Mutating a nanobody against a DUF1318 domain-containing protein

The target, a DUF1318 domain-containing protein from Pseudomonadota: MKTLIKACLLSLLLMTHATFAADLSTAKQQGWVGEQNNGYLGLVRSDAPADVKALLADVNAQRKAEFTQIARKNGIAEAEAARIFAREAETRTVPGNYIQNPAGGWVKK

The starting nanobody, numbered sequentially along its chain: DVQLVESGGGLVQPGGSLRLSCAASGRPIIRYVMGWFRQAPGKEREFIGAISPFGASTYYAVSEKGRFTISRDNSKNTLYLQMNSLRPEDTAVYYCAAADSIDITTNEAEYEYWGQGTLVTVSS

This is the structural model for those sequences.
């Protein structure tokens, strides 16, 4: 019973390739992840749960795909597209969630 | 504000196809994650799928897997839903919605702007 229930829950998690923003909102609110200066999410705490780390990786992969498309269409480097996006992401970050200061330190907005 | 207007709904036979459009005005939709939802008679509104602001990523609800395709044309400020292999259970009012988010969300509460809906009826 217990093993079968855990297997069902794990199978549901493994069937999703895209991470929902609702789950990301929770991870940000709980202080696990935040907006980096480079346009990608980063770990605020190194002891984050494995499912949060997987969420982070999945969101960053999706963001990279967006930055590649922006870079191609605008004739700019992908990293430049990401930095432009980083300023917007910081602006949109809800108060109390984490962003990086210019030195790379984590601060609550 | 952005205003959203769905079109392309109608009566279609089972196994048929239909393409819905969502015309936006007021602001460019490139700012938004765009989503499609539907509400069948007597049921709660349910998420169908969403597309990222630049269209690089899409996410679909498992129930429609493989039959529906979301696309967007930011130059025309328009969102699309291509529906194939339609079934009677796809009969619903279909809504487009916009979320002020850089990442795809399935959470209906994060969608701030909504269209009025377009009716799709799948009947023999």
């Amino acid at each position: 019973m217990k093993t079968l229930i855990k297997a069902c829950l794990l199978s549901l998690l493994l069937m999703t390739h895209a991470t929902f923003a609702a789950d990301l909102s929770t991870a940000k609110q709980q202080g696990w992840v935040g907006e980096q200066n480079n346009g990608y999410l980063g770990l605020v705490r190194s002891d984050a749960p494995a499912d949060v780390k997987a969420l982070l990786a999945d969101v960053n992969a999706q963001r990279k795909a967006e930055f590649t498309q922006i870079a191609r269409k605008n004739g700019i480097a992908e990293a430049e597209a990401a930095r432009i996006f980083a300023r917007e992401a910081e602006t949109r970050t809800v108060p109390g969630n984490y962003i990086q200061n210019p030195a790379g330190g984590w601060v609550k907005k | 504000d952005v205003q959203l207007v769905e079109s392309g709904g109608g009566l279609v036979q089972p196994g048929g196809s239909l393409r819905l459009s969502c015309a936006a005005s007021g602001r460019p939709i490139i700012r938004y994650v765009m989503g499609w939802f539907r509400q069948a008679p007597g049921k709660e509104r349910e998420f169908i799928g969403a597309i990222s602001p630049f269209g690089a990523s899409t996410y679909y609800a498992v129930s429609e897997k493989g039959r529906f395709t979301i696309s967007r044309d930011n130059s025309k400020n328009t969102l699309y839903l291509q529906m194939n292999s339609l079934r009677p259970e796809d009969t619903a009012v279909y809504y487009c919605a916009a979320a002020d988010s850089i990442d795809i969300t399935t959470n209906e509460a994060e969608y701030e702007y909504w269209g009025q809906g377009t009716l799709v009826t799948v009947s023999s």

Every structure and every effect on binding here was a computational prediction, not a measurement.

Step 1. S57T added a methyl group to a serine in the binder's CDR2 loop that rested against target Q62. Predicted affinity was about unchanged, and the starting design remained the incumbent, the best so far. Threonine still lay against Q62, while the binder shifted and its R31 gained a salt bridge to target E88, to no evident benefit.

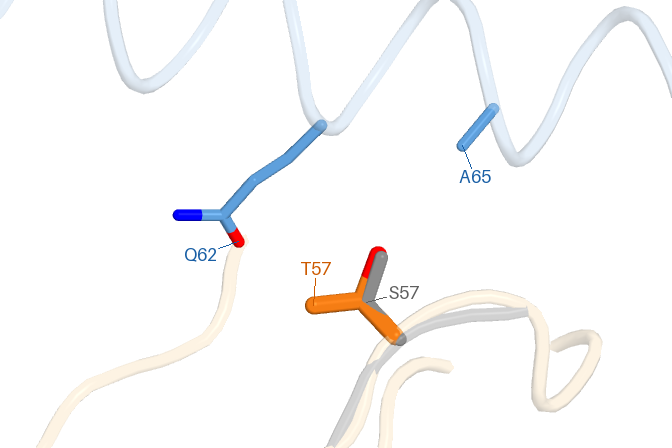
S57T near target Q62 and A65, with the old binder laid onto the new pose, the old side chain gray, the new one orange and target residues blue. In every panel, a dashed line is a polar contact in that particular model; the text counts only contacts that most of the models share.

Step 2. T106D placed a negative charge at a position in the binder's CDR3 loop that had no consistent target contact. Predicted binding dropped sharply. The variant could not be placed confidently on the target, so contacts offered no explanation, though the mutation may have disturbed the loop.

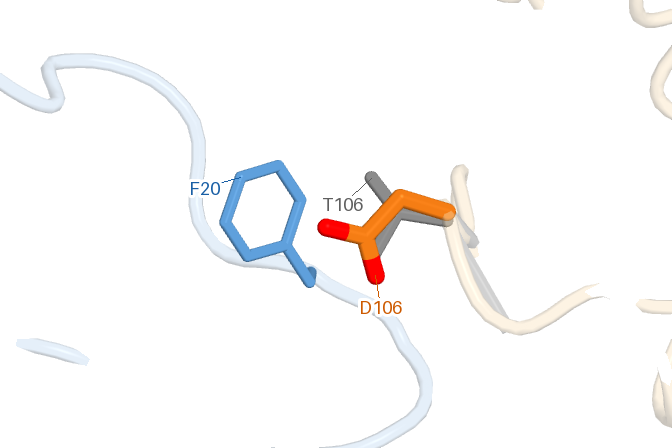
T106D near target F20, with the variant laid onto the earlier pose.

Step 3. I102P replaced a CDR3 isoleucine that packed against target F85, A89 and R92. With proline, modelled binding weakened greatly. No reliable pose emerged, perhaps because proline both constrained the backbone and removed hydrophobic reach.

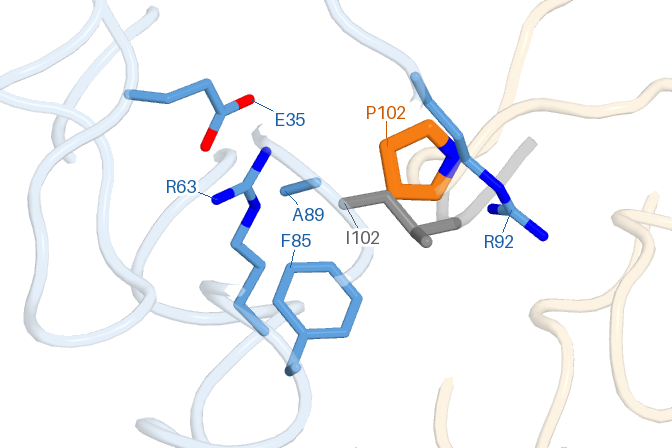
I102P with target R63, F85, A89 and R92.

Step 4. I102F put an aromatic ring in place of the same isoleucine, beside target F85, A89 and R92. The variant was predicted to bind better and became the incumbent. Phenylalanine kept F85 and traded the other contacts for target R63, E66, F67 and I70. The ring probably fitted better among these hydrophobic side chains and the carbon stems of the charged ones.

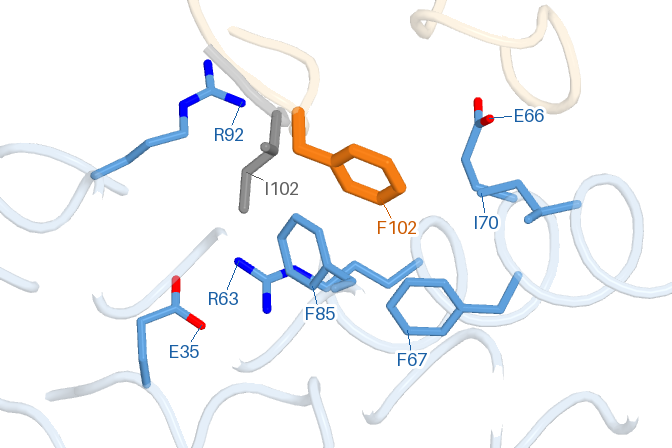
I102F with target R63, E66, F67, I70, F85 and R92.

Step 5. I104L moved the branch point of a CDR3 side chain that only grazed target Q62. The mutation left computed affinity about where it was, and the incumbent stayed. Leucine grazed Q62 too, suggesting that this peripheral position made little distinction between the isomers.

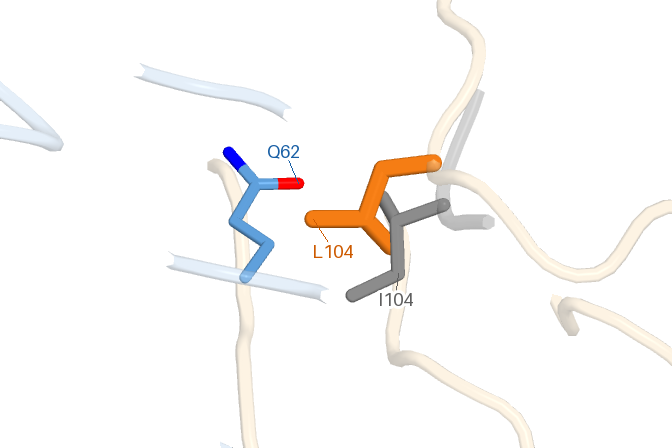
I104L beside target Q62.

Step 6. S101K gave a long, positive side chain to a CDR3 position that brushed target R92. Predicted binding fell. Lysine also made only glancing contact with R92; repulsion between like charges was a possible cause, but the contacts did not establish it.

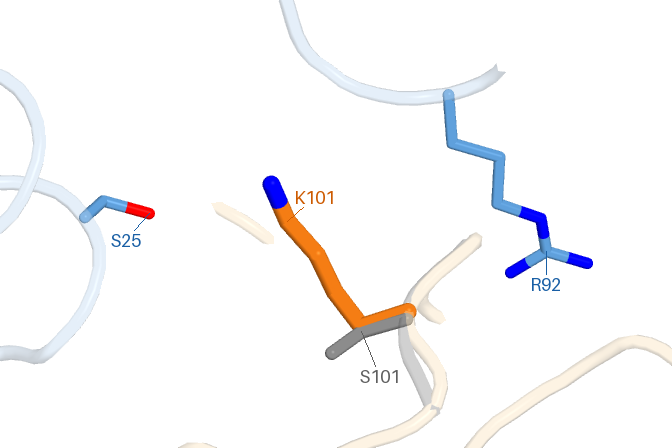
S101K with target S25 and R92.

Step 7. F102G removed the binder ring lodged among target R63, E66, F67, I70 and F85. With glycine, modelled binding was far weaker. The binder took a different pose, with a backbone hydrogen bond from G102 to target T91. The ring had probably helped anchor the previous arrangement.

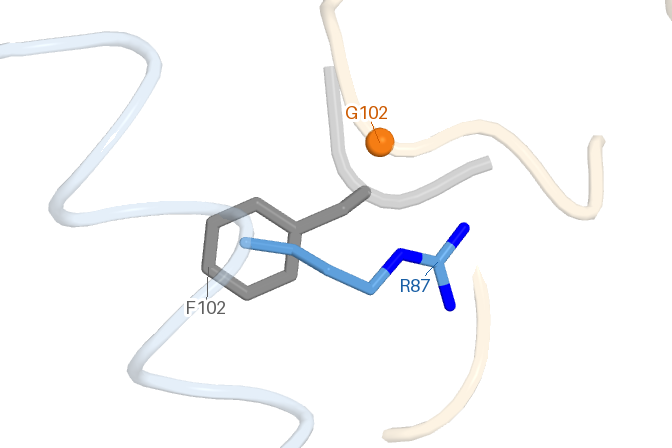
F102G near target R87, with the old binder laid onto the new pose.

Step 8. S57K replaced the CDR2 serine against target Q62 with lysine. The variant was predicted to bind far worse and was dropped. It had no dependable pose, leaving open whether length or charge was responsible.

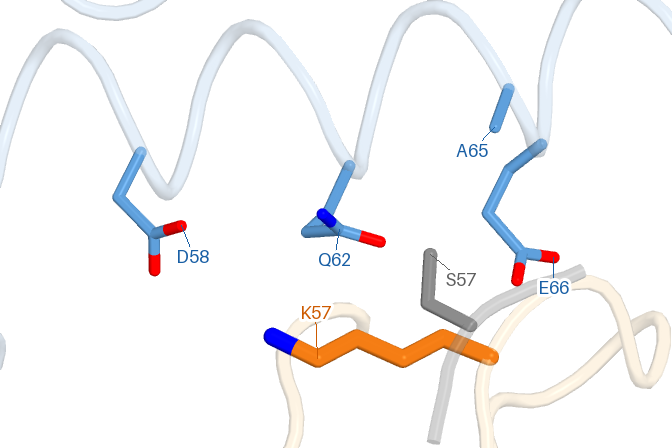
S57K with target D58, Q62, A65 and E66.

Step 9. D103G removed a CDR3 side chain that packed against target L24 and V59 and formed a salt bridge with R63, while lying near the like-charged E35. This greatly lowered predicted affinity. The binder's placement became uncertain, suggesting that the bridge and packing were worth much more than any relief from repulsion.

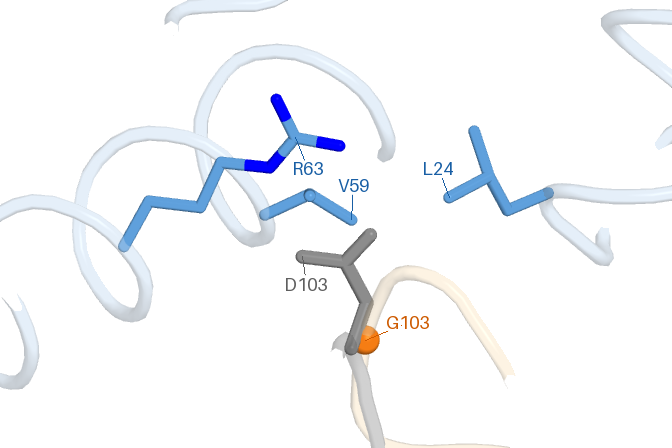
D103G with target L24, V59 and R63, the variant laid onto the earlier pose.

Step 10. S57F put a bulky ring where the binder's serine met target Q62. Computed binding declined. Phenylalanine still lay against Q62, and binder R31 gained a backbone hydrogen bond to target R92. These contacts did not explain the decline, though a large nonpolar group may have been ill suited to this polar spot.

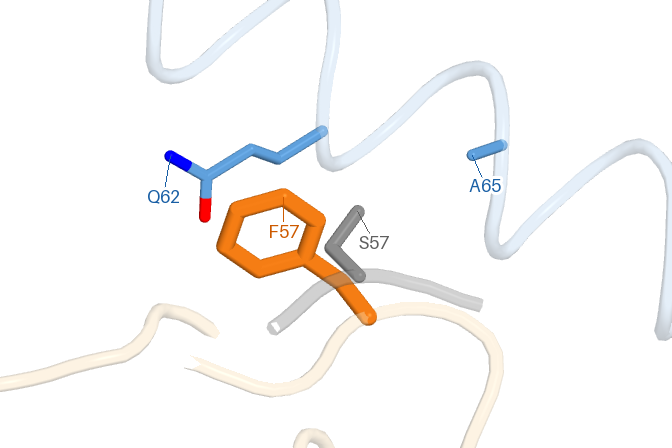
S57F with target Q62 and A65.

Step 11. F102T substituted a small, polar residue for the binder ring touching target R63, E66, F67, I70 and F85. With threonine, predicted binding weakened. It reached only target F85 and R92, and a backbone hydrogen bond gained between binder R31 and R92 apparently could not offset the lost packing.

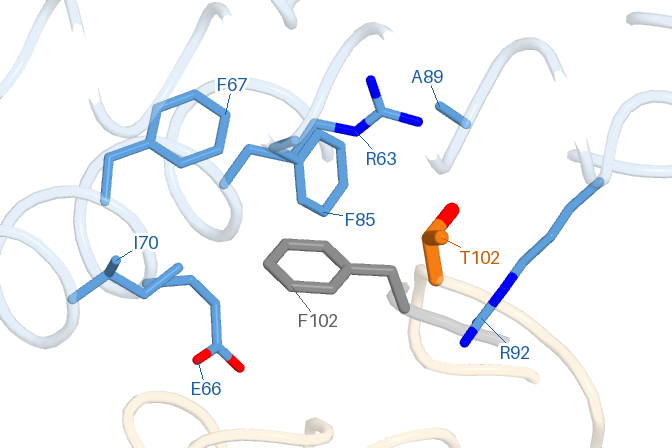
F102T with target R63, E66, F67, I70, F85 and R92.

Step 12. S52R replaced a CDR2 serine that touched and hydrogen-bonded to target E66. The variant bound worse in the prediction and was set aside. Arginine made a salt bridge with E66 and reached target F85, but the pose shifted. Binder S57 and T58 gained hydrogen bonds, while binder F54 lost its backbone bond to E66 and its packing on target I70, and binder A56 left target A65. Accommodating arginine seemingly cost more than the bridge returned.

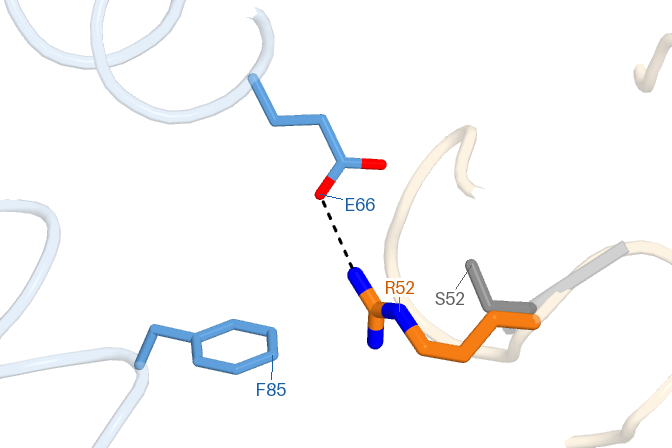
S52R with target E66 and F85, the old binder laid onto the new pose.

Step 13. S57N exchanged the binder's serine against target Q62 for asparagine. This raised predicted affinity, and the new incumbent carried I102F and S57N. Asparagine kept the packing and added a hydrogen bond to the backbone of Q62, which its short amide probably had the geometry to reach. Binder D103 also no longer lay close to target E35.

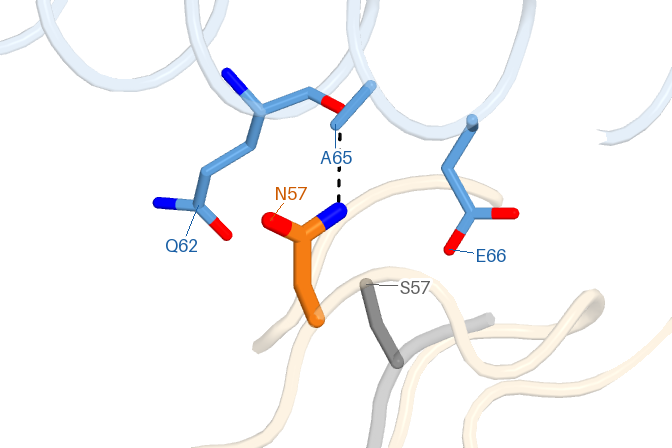
S57N with target Q62, A65 and E66.

Step 14. F54L changed a CDR2 residue that leaned on target I70 and made a backbone hydrogen bond to target E66. Modelled binding dropped steeply. Leucine retained both interactions, so the contacts did not account for the loss; the flat shape of a ring may have mattered.

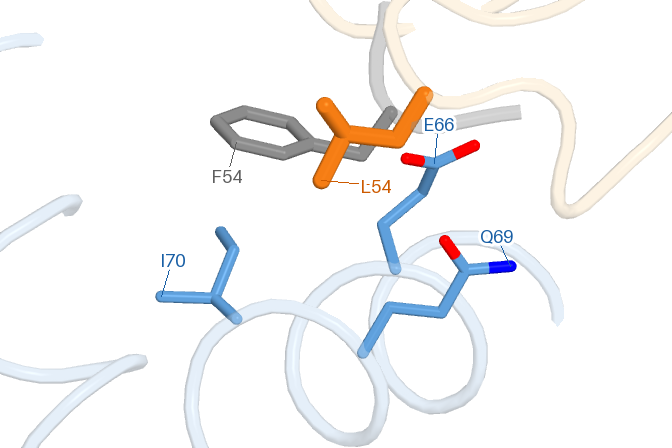
F54L with target E66, Q69 and I70.

Step 15. F102W enlarged the binder ring seated among target R63, E66, F67, I70 and F85. With tryptophan, predicted binding weakened greatly. Contact with R63 and F67 was lost, suggesting that the larger ring could not settle as deeply.

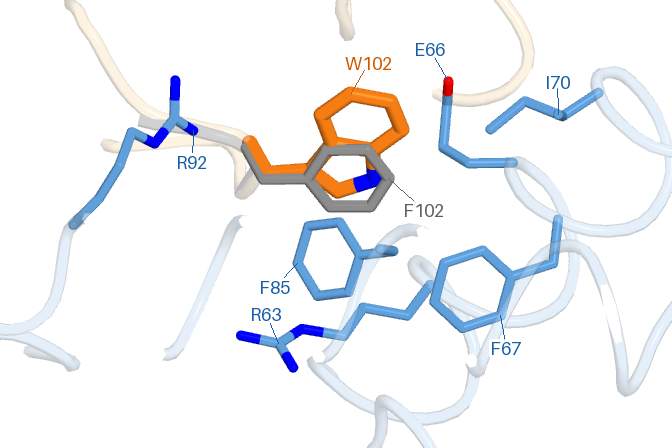
F102W with target R63, E66, F67, I70 and F85.

Step 16. D103Q put a longer, neutral amide in place of the binder aspartate that paired with target R63 and touched L24 and V59. The variant was predicted to bind far worse and was discarded. As with glycine, no trustworthy pose emerged, pointing to a need for aspartate's charge, its size or both.

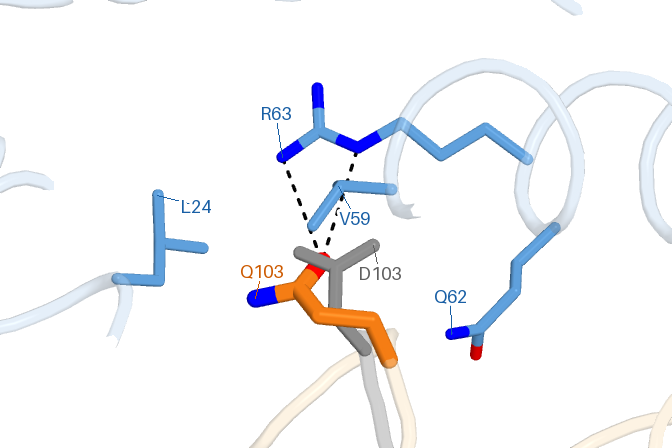
D103Q with target L24, V59, Q62 and R63.

Step 17. S52A removed the binder hydroxyl that hydrogen-bonded to target E66. This lowered computed affinity. Alanine still touched E66, and binder N57 gained a backbone hydrogen bond to it, but apparently neither replaced the serine's bond.

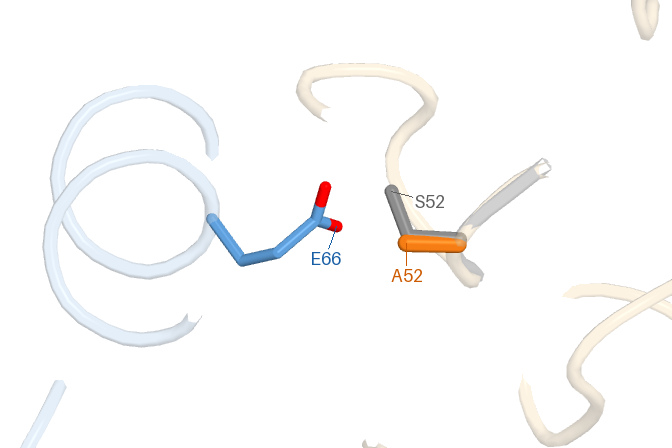
S52A beside target E66.

Step 18. F54H introduced a smaller, polar ring where the binder's phenylalanine touched target I70 and made a backbone hydrogen bond to E66. Predicted binding rose greatly, and F54H joined I102F and S57N in the incumbent. Histidine kept both interactions, adding packing on E66 and a backbone hydrogen bond to target Q69. Given the leucine result, a likely reading was that this position favored a flat ring, with a polar one better matching E66 and Q69.

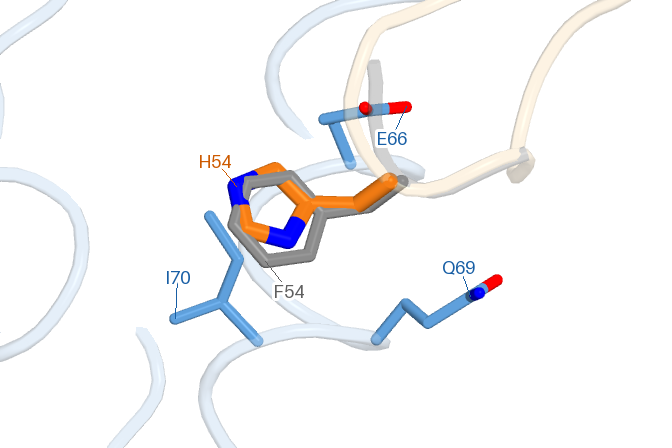
F54H with target E66, Q69 and I70.

Step 19. S52G removed the whole side chain of the binder serine bonded to target E66. With glycine, modelled binding weakened. Glycine scarcely reached E66, binder H54 lost its packing there, and binder A56 lost contact with target Q69. New hydrogen bonds from binder N57 and E110, to target E66 and S25 respectively, seemed insufficient to compensate.

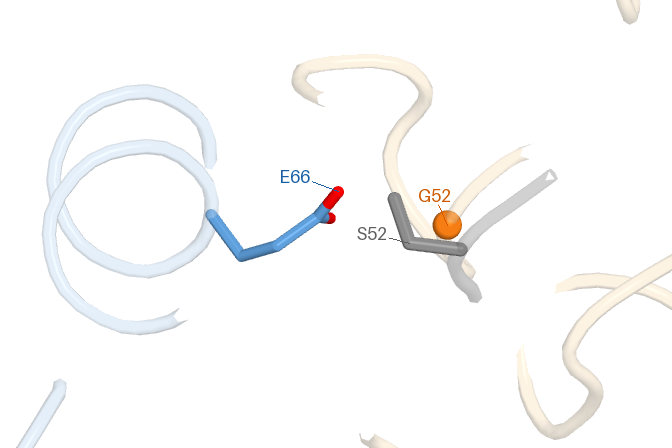
S52G beside target E66.

The best design was the incumbent from step 18, carrying F54H, S57N and I102F. It was predicted to bind far better than the starting nanobody, with a confidently modelled interface.

Its sequence: DVQLVESGGGLVQPGGSLRLSCAASGRPIIRYVMGWFRQAPGKEREFIGAISPHGANTYYAVSEKGRFTISRDNSKNTLYLQMNSLRPEDTAVYYCAAADSFDITTNEAEYEYWGQGTLVTVSS

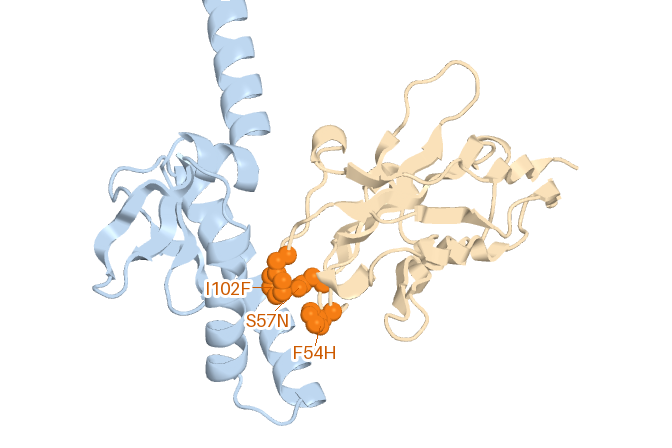
The whole final complex, with the target pale blue, the binder pale orange and the side chains changed by F54H, S57N and I102F as orange spheres.

On this largely helical site, the predictions favored a CDR3 with phenylalanine at 102, fitted among target R63, E66, F67, I70 and F85, and aspartate at 103, paired with target R63. In CDR2 they favored compact polar residues: serine at 52 to hydrogen-bond with target E66, histidine at 54 against target E66, Q69 and I70, and asparagine at 57 to reach the backbone of target Q62 and, in the final model, E66. Binder R31 and D100 formed salt bridges with target E88 and R92, respectively, though neither was tested by mutation.

The predictions disfavored smaller or larger side chains at binder position 102, loss of the aspartate at 103 or the hydroxyl at 52, leucine at 54, and long or bulky residues at 57. They also disfavored lysine at 101 and aspartate at 106, even though those positions had little or no contact with the target.